Student: Which surface of the target does the binder cover?

Tutor: It covers several strands and the neighboring loops and helices of a signal transducing protein from Thermoactinomycetaceae. All structures and outcomes here are computed predictions, not laboratory measurements.

Student: The target sequence is: MLFREKMIVIHQSFGTPRVLYSLRNRLERHNIHSELRIHRGKKQWTTCQLLVPKKEYPKALELLNRYKKELEQA

The starting minibinder, of 86 residues, is: QSLKISEKEFVRIMKELARVLRESQKMSPEELQRRMEKIIDRLESRLGGARPAFDIEEALEVLNLVLSEEEAEKKGEQFWRKLASQ

Structure prediction before any mutation:
């Protein structure tokens, strides 16, 4: 098996993926690889998943929670 | 415009949407989509003629990031005041 570890979902959103693009950019600035998976239905809505390697989960979760708190305080 | 939905009912729906989003990590994308669409359909039906005035996409951007029931209630009340002022 290649070096890549199992990817796990850290956050899921519904509607526009803009929030997840922002979260991905933040993770990448901290050198955490992440992936977006976009699931389009027949209606106007999308479901988007943000995934990170399992080994990065604790750090990624900390950054995600910090980001959410920053937005809450804005 | 007259609204068919009360503030209490509207805020309850906003809290339900936020709760599904907070729990979504354990759902498949298809499950999340089905649950969210069902709630949104109920909301739009209750909004009736006011449906075009409510920016559900903007609300969803906010609700995707809500961490608690208290925050969801506060945001729901804010959305209600904007809607009711129209």
């Amino acid at each position: 098996m290649l070096f890549r570890e199992k990817m796990i979902v850290i956050h899921q959103s519904f509607g526009t993926p803009r929030v997840l693009y922002s979260l991905r950019n933040r993770l990448e600035r901290h050198n955490i690889h992440s992936e977006l998976r976009i699931h389009r239905g027949k209606k106007q809505w999308t479901t988007c998943q943000l995934l990170v390697p399992k080994k990065e989960y604790p750090k990624a979760l900390e950054l995600l929670n910090r980001y959410k708190k920053e937005l809450e305080q804005a | 415009q007259s609204l068919k939905i009360s503030e209490k009912e509207f805020v309850r729906i906003m809290k339900e949407l936020a709760r599904v989003l907070r729990e979504s990590q354990k759902m498949s994308p298809e499950e999340l989509q089905r649950r969210m669409e069902k709630i949104i359909d109920r909301l739009e039906s209750r909004l009736g003629g006011a449906r075009p005035a409510f920016d559900i996409e903007e609300a969803l951007e906010v609700l995707n990031l809500v961490l608690s029931e208290e925050e969801a209630e506060k945001k729901g009340e804010q959305f209600w005041r904007k809607l009711a002022s129209q």

Each candidate is compared with the parent, the best design so far. What does E57D/L60R/L65F/L67I do? Binder E57 touches target W45, L60 touches F14 and W45, L65 meets V19, K68 and L71, and L67 meets K68.

Tutor: Predicted affinity decreases sharply, and no reliable binding arrangement emerges. Placing charged arginine against two aromatic rings may be costly, but any of the replacements could contribute.

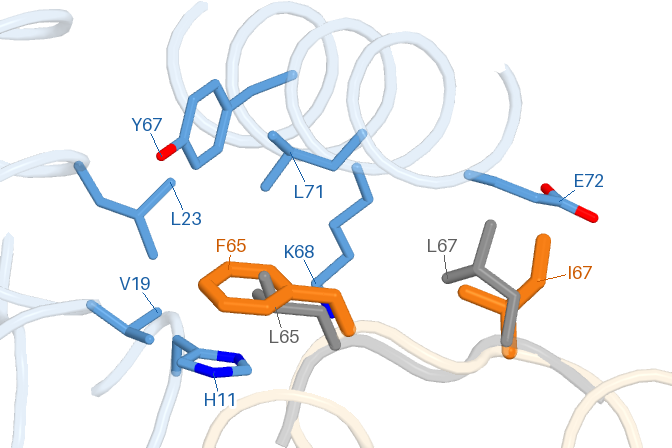
L65F/L67I is overlaid on the parent's pose, with old side chains gray, new ones orange, and target residues, including V19, K68 and L71, blue. Dashes in these pictures mark polar contacts in a single prediction; only those that persist from model to model count as bonds in the text.

Student: What about M36A, where the binder's helix 2 rests on target F14?

Tutor: The modelled interface improves, and this becomes the parent. A36 still touches F14, and binder L32 now reaches that ring too, while E57 gains contact with target T16. The smaller side chain probably lets the helices settle around F14.

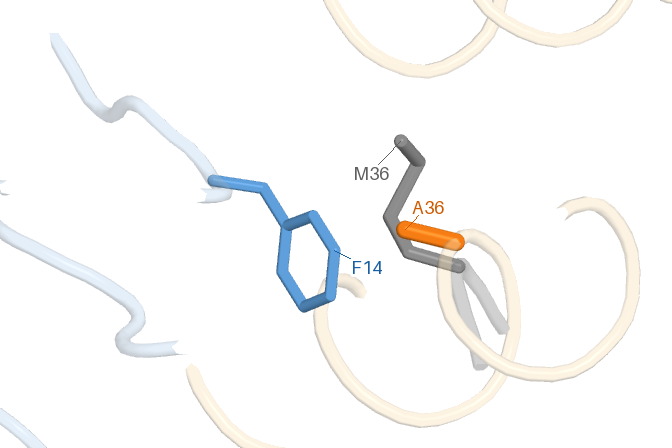
M36A is shown beside target F14.

Student: And L32P/A36E/N64E/L65A? Binder L32 and A36 touch target F14, N64 hydrogen-bonds to its backbone, and L65 lies against V19, L23, K68 and L71.

Tutor: The calculation strongly disfavors it and cannot place the binder with confidence. Proline may disrupt helix 2, and glutamate may suit F14 poorly, though their effects are not separated.

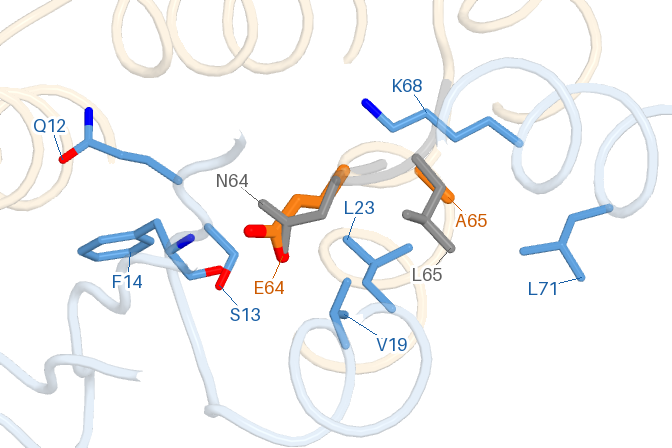
N64E/L65A is overlaid on the parent's pose near target S13, F14, V19 and L23.

Student: How does Q25L/Q33A fare? In helix 1, binder Q25 touches target I10 and hydrogen-bonds to the backbone of V9 and H11. Q33 touches target F14 and G41.

Tutor: Predicted affinity increases, and both replacements are carried forward. L25 trades the hydrogen bonds for packing along V9, I10 and H11, while A33 keeps the F14 contact. That strand seems to suit a nonpolar partner, although neither replacement can take sole credit.

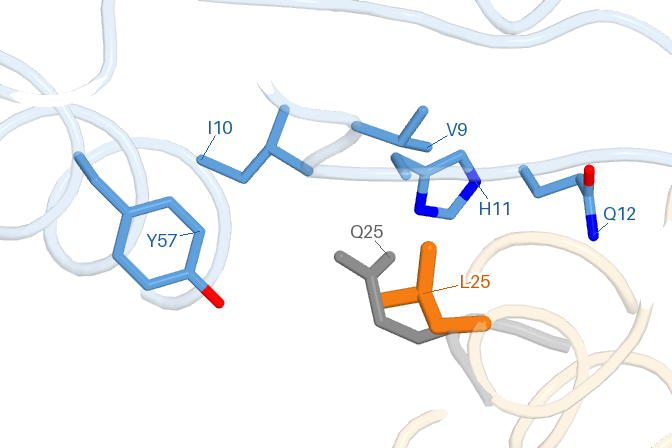
Q25L is shown with target V9, I10 and H11.

Student: What happens with L32F/A33I? Binder L32 sits among target Q12, F14 and T47, with A33 also against F14.

Tutor: The modelled interface deteriorates greatly. F32 adds target S13 and I33 adds G41 and T47, but binder M27 loses its backbone hydrogen bond to Q12, and P29 leaves T47. The extra bulk may wedge neighboring contacts apart.

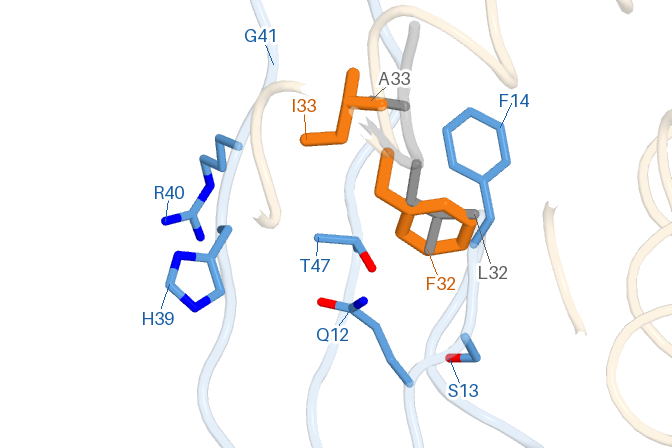
L32F/A33I is shown among target Q12, F14, G41 and T47.

Student: Binder S24, in helix 1, touches target Q12 and hydrogen-bonds to it through both backbone and side chain. What does S24G do?

Tutor: It is predicted to diminish binding. Glycine keeps only the bond made by its own backbone, and binder D41 loses its salt bridge to target K43. Losing the hydroxyl and making the helix more flexible could both matter.

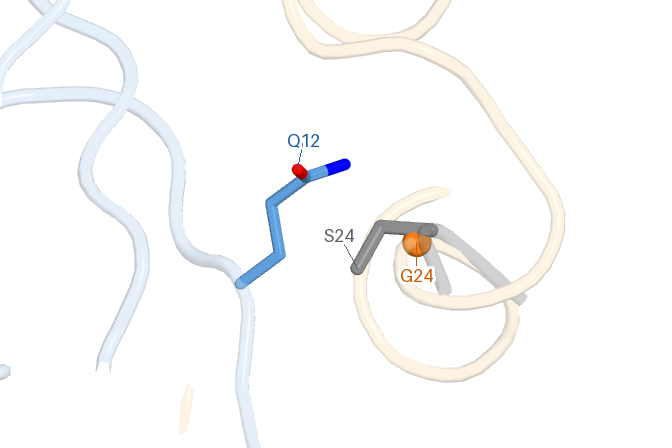
S24G is shown beside target Q12.

Student: And L25D, where the binder's leucine covers target V9, I10 and H11?

Tutor: Predicted affinity decreases steeply. D25 makes no lasting contact, and new interactions with target K42 and K43 elsewhere do not compensate. Aspartate is short and costly to strip of water, which likely makes it a poor cover for this strand.

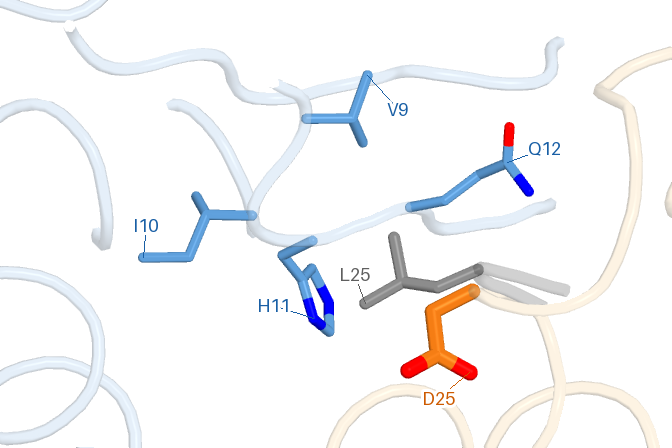
L25D is shown near target V9, I10 and H11.

Student: Binder I56, in helix 3, touches target W45. How does I56V compare?

Tutor: It is heavily disfavored by the calculation. Valine has no persistent contact with the target. It is only one carbon smaller, but that length is apparently needed to reach the tryptophan ring.

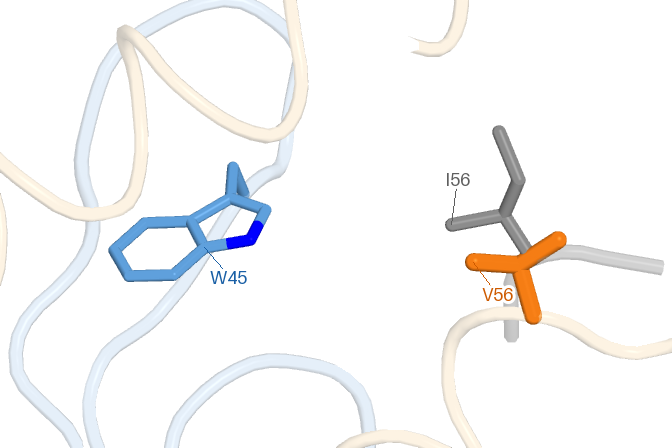
I56V is shown beside target W45.

Student: What about A33E/N64E? Binder A33 touches target F14, while N64 touches S13 and hydrogen-bonds to the F14 backbone.

Tutor: The modelled interface deteriorates. E33 gains a hydrogen bond to the target's K42 backbone and E64 gains one to H11, but the bond to F14 disappears. Asparagine's amide can donate a hydrogen bond, whereas charged glutamate cannot, which may explain part of the loss.

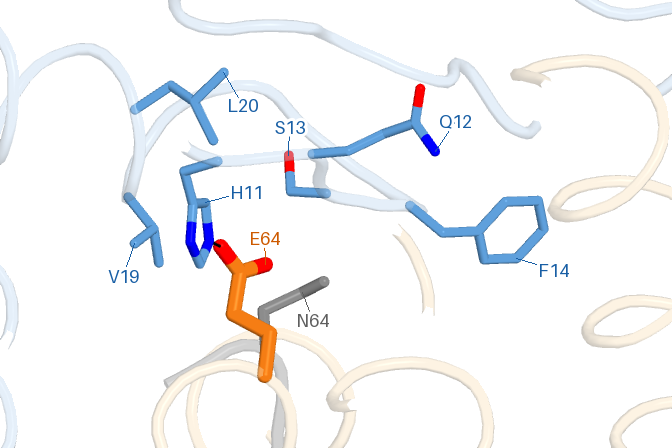
N64E is shown with target H11, S13, F14 and V19.

Student: Binder E71, in helix 4, lies against target E72, another negative charge. What comes of E71N?

Tutor: Predicted affinity is essentially unchanged, so the parent stays. N71 still touches E72 without the like charge, and the backbone of binder L67 gains a hydrogen bond to E72. Perhaps water already screens much of the repulsion.

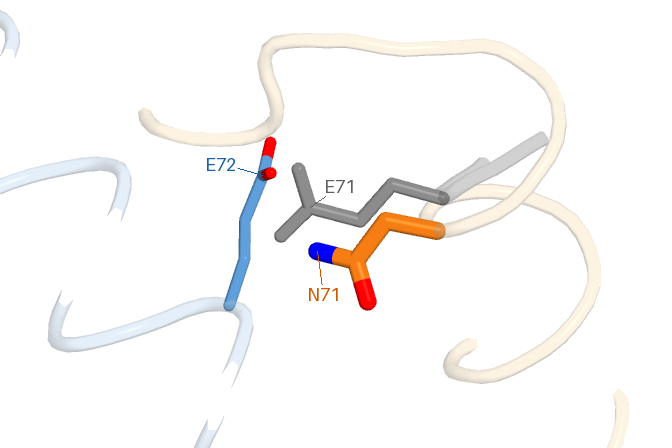
E71N is shown beside target E72.

Student: And L60A/K75Q? Binder L60 rests on target F14 and W45, while K75 only grazes L71 and E72.

Tutor: This candidate is predicted to diminish binding greatly. Neither new residue holds a contact, and binder E57 leaves target T16. Removing leucine from the two aromatic rings is the likelier cause, though it is not isolated here.

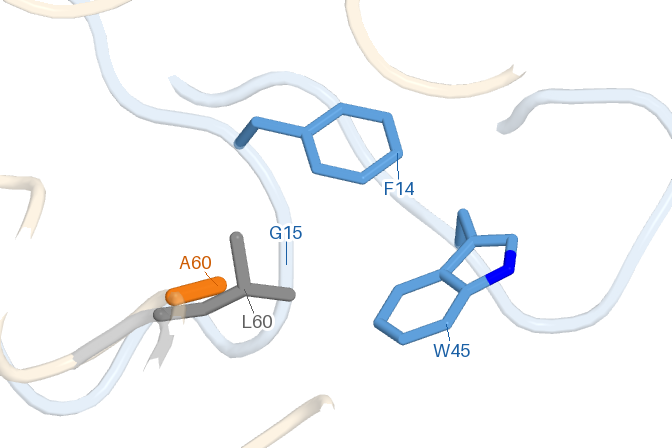
L60A is shown near target F14, G15 and W45.

Student: Binder S28 sits in the loop before helix 2 and just brushes target Q12. What does S28K do?

Tutor: The modelled interface deteriorates severely. K28 likewise hardly meets Q12, but the binder shifts: I56 and L60 lose target W45, and E37 loses F14. Local contacts do not explain the shift. Serine often caps the start of a helix, so its role may be structural.

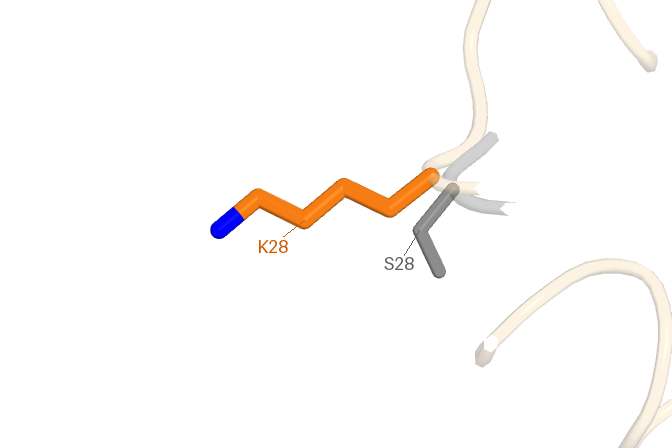
S28K is shown with no target residue close enough to draw.

Student: How about L32T/R81E? Binder L32 contacts target Q12, F14 and T47, while R81, in helix 4, has no regular partner on the target.

Tutor: There is a large decrease in predicted affinity. T32 hydrogen-bonds to Q12 but gives up leucine's packing, and binder M27 loses its own bond to Q12. A small polar residue probably fills this site poorly, although R81E could also affect the fold.

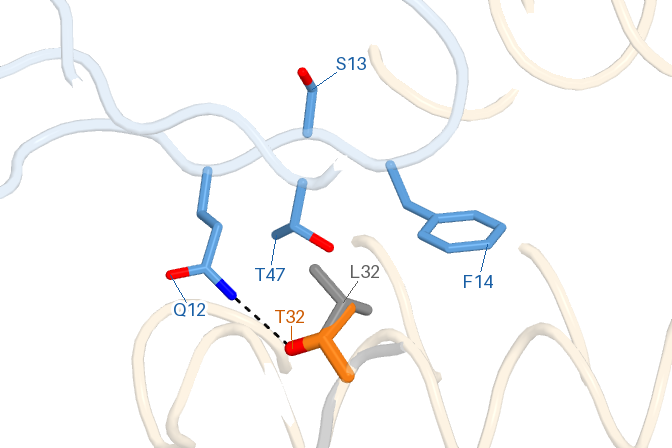
L32T is shown among target Q12, F14 and T47.

Student: What of L21A/E23Q/L25E/A33E? Binder L21 and A33 touch target F14, L25 covers V9 through H11, and E23 has no stable contact.

Tutor: It is strongly disfavored by the calculation, which finds no dependable placement for the binder. Trimming one nonpolar contact and making two others acidic plausibly removes too much packing.

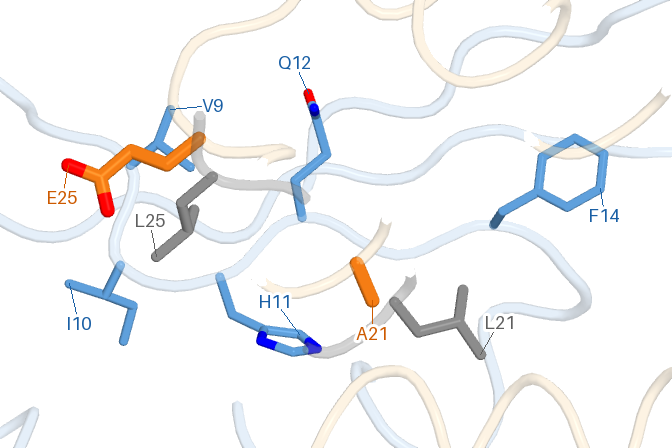
L21A/L25E is shown with target V9, I10, H11 and F14.

Student: And L21A/L25Q/A33E/E77K? It changes the same three contacting positions, plus binder E77, which does not consistently meet the target.

Tutor: Predicted affinity decreases substantially. Q25 hydrogen-bonds to the target's V9 backbone and E33 to the K42 backbone, but A21 loses F14, and Q25 no longer covers I10 or H11. The new hydrogen bonds seem a poor exchange for that packing.

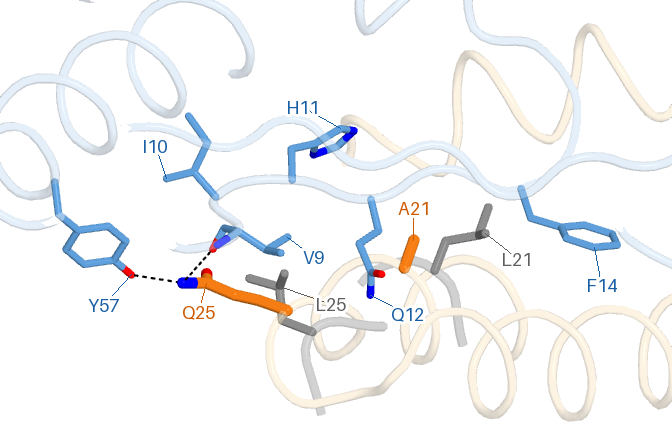
L21A/L25Q is shown with target V9, I10, H11 and F14.

Student: What happens with S24L/E37L? Binder S24 hydrogen-bonds to target Q12, and E37 leans on F14.

Tutor: The modelled interface deteriorates drastically, leaving no trustworthy pose to inspect. Leucine cannot make serine's side-chain hydrogen bond and may crowd the strand, but E37L could share the blame.

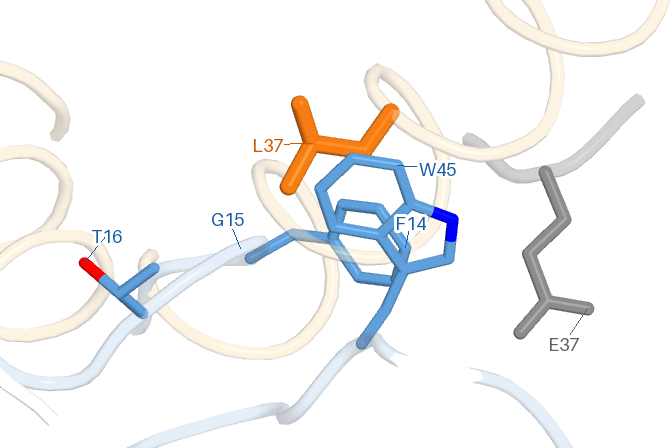
E37L is overlaid on the parent's pose near target F14, G15, T16 and W45.

Student: How does I40V/E58K/E69D/K74R fare? Binder I40 touches target F14 and W45, and the other three have no sustained target contact.

Tutor: It is predicted to boost binding, and all four replacements are kept. R74 forms a salt bridge with target E72, and binder E37 gains a hydrogen bond to the K42 backbone. V40 only skims the rings, while K58 and D69 remain unengaged. The new charge pair may outweigh the lighter packing, but the individual contributions are unknown.

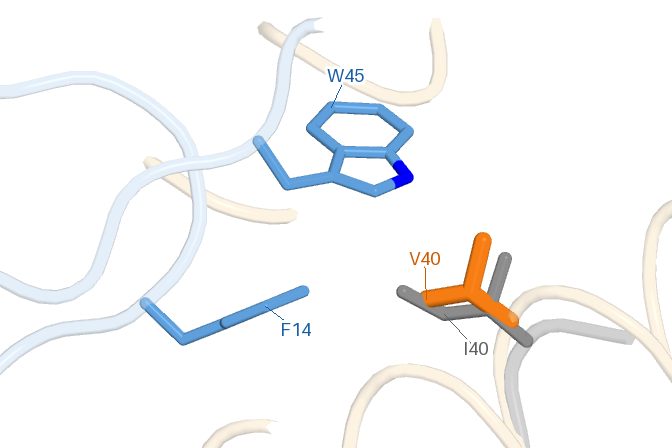
I40V is shown beside target F14 and W45.

Student: Which design comes out best overall?

Tutor: That one, which the calculation favors far above the start. It carries Q25L/Q33A/M36A/I40V/E58K/E69D/K74R, and its sequence is: QSLKISEKEFVRIMKELARVLRESLKMSPEELARRAEKIVDRLESRLGGARPAFDIEKALEVLNLVLSDEEAERKGEQFWRKLASQ

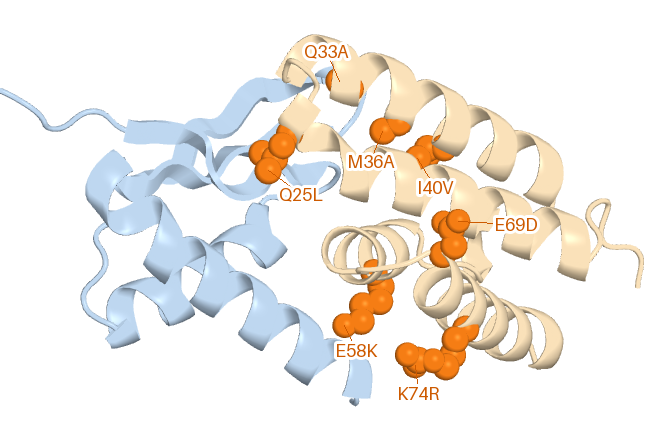
The final complex shows the target in pale blue and the binder in pale orange, with side chains that differ from the start as orange spheres.

Student: So what does this target want from a binder?

Tutor: The predictions favor a closely fitted nonpolar surface around target F14 and W45. Binder L21, L32 and L60 cover F14, while I56 and L60 cover W45. Size matters in both directions: alanine beats methionine at 36, yet isoleucine beats valine at 56. Alanine also suits 33, though that evidence comes only from combined replacements.

Along the target strand from V9 to F14, they favor leucine at binder position 25, with hydrogen bonds from S24, N64 and the M27 backbone. Binder P29 covers target H39, T47 and Q49, and L65 lies against the target's helices. Around this core, the favored design pairs opposite charges: binder D41 and E44 with target K43, E61 with R18, and R74 with E72.

The predictions argue against aspartate at binder position 25, glycine at 24 and lysine at 28. Combined replacements also caution against changing L32, L60 or N64. Above all, they disfavor gaining polar contacts at the expense of the nonpolar packing along the strand and around F14.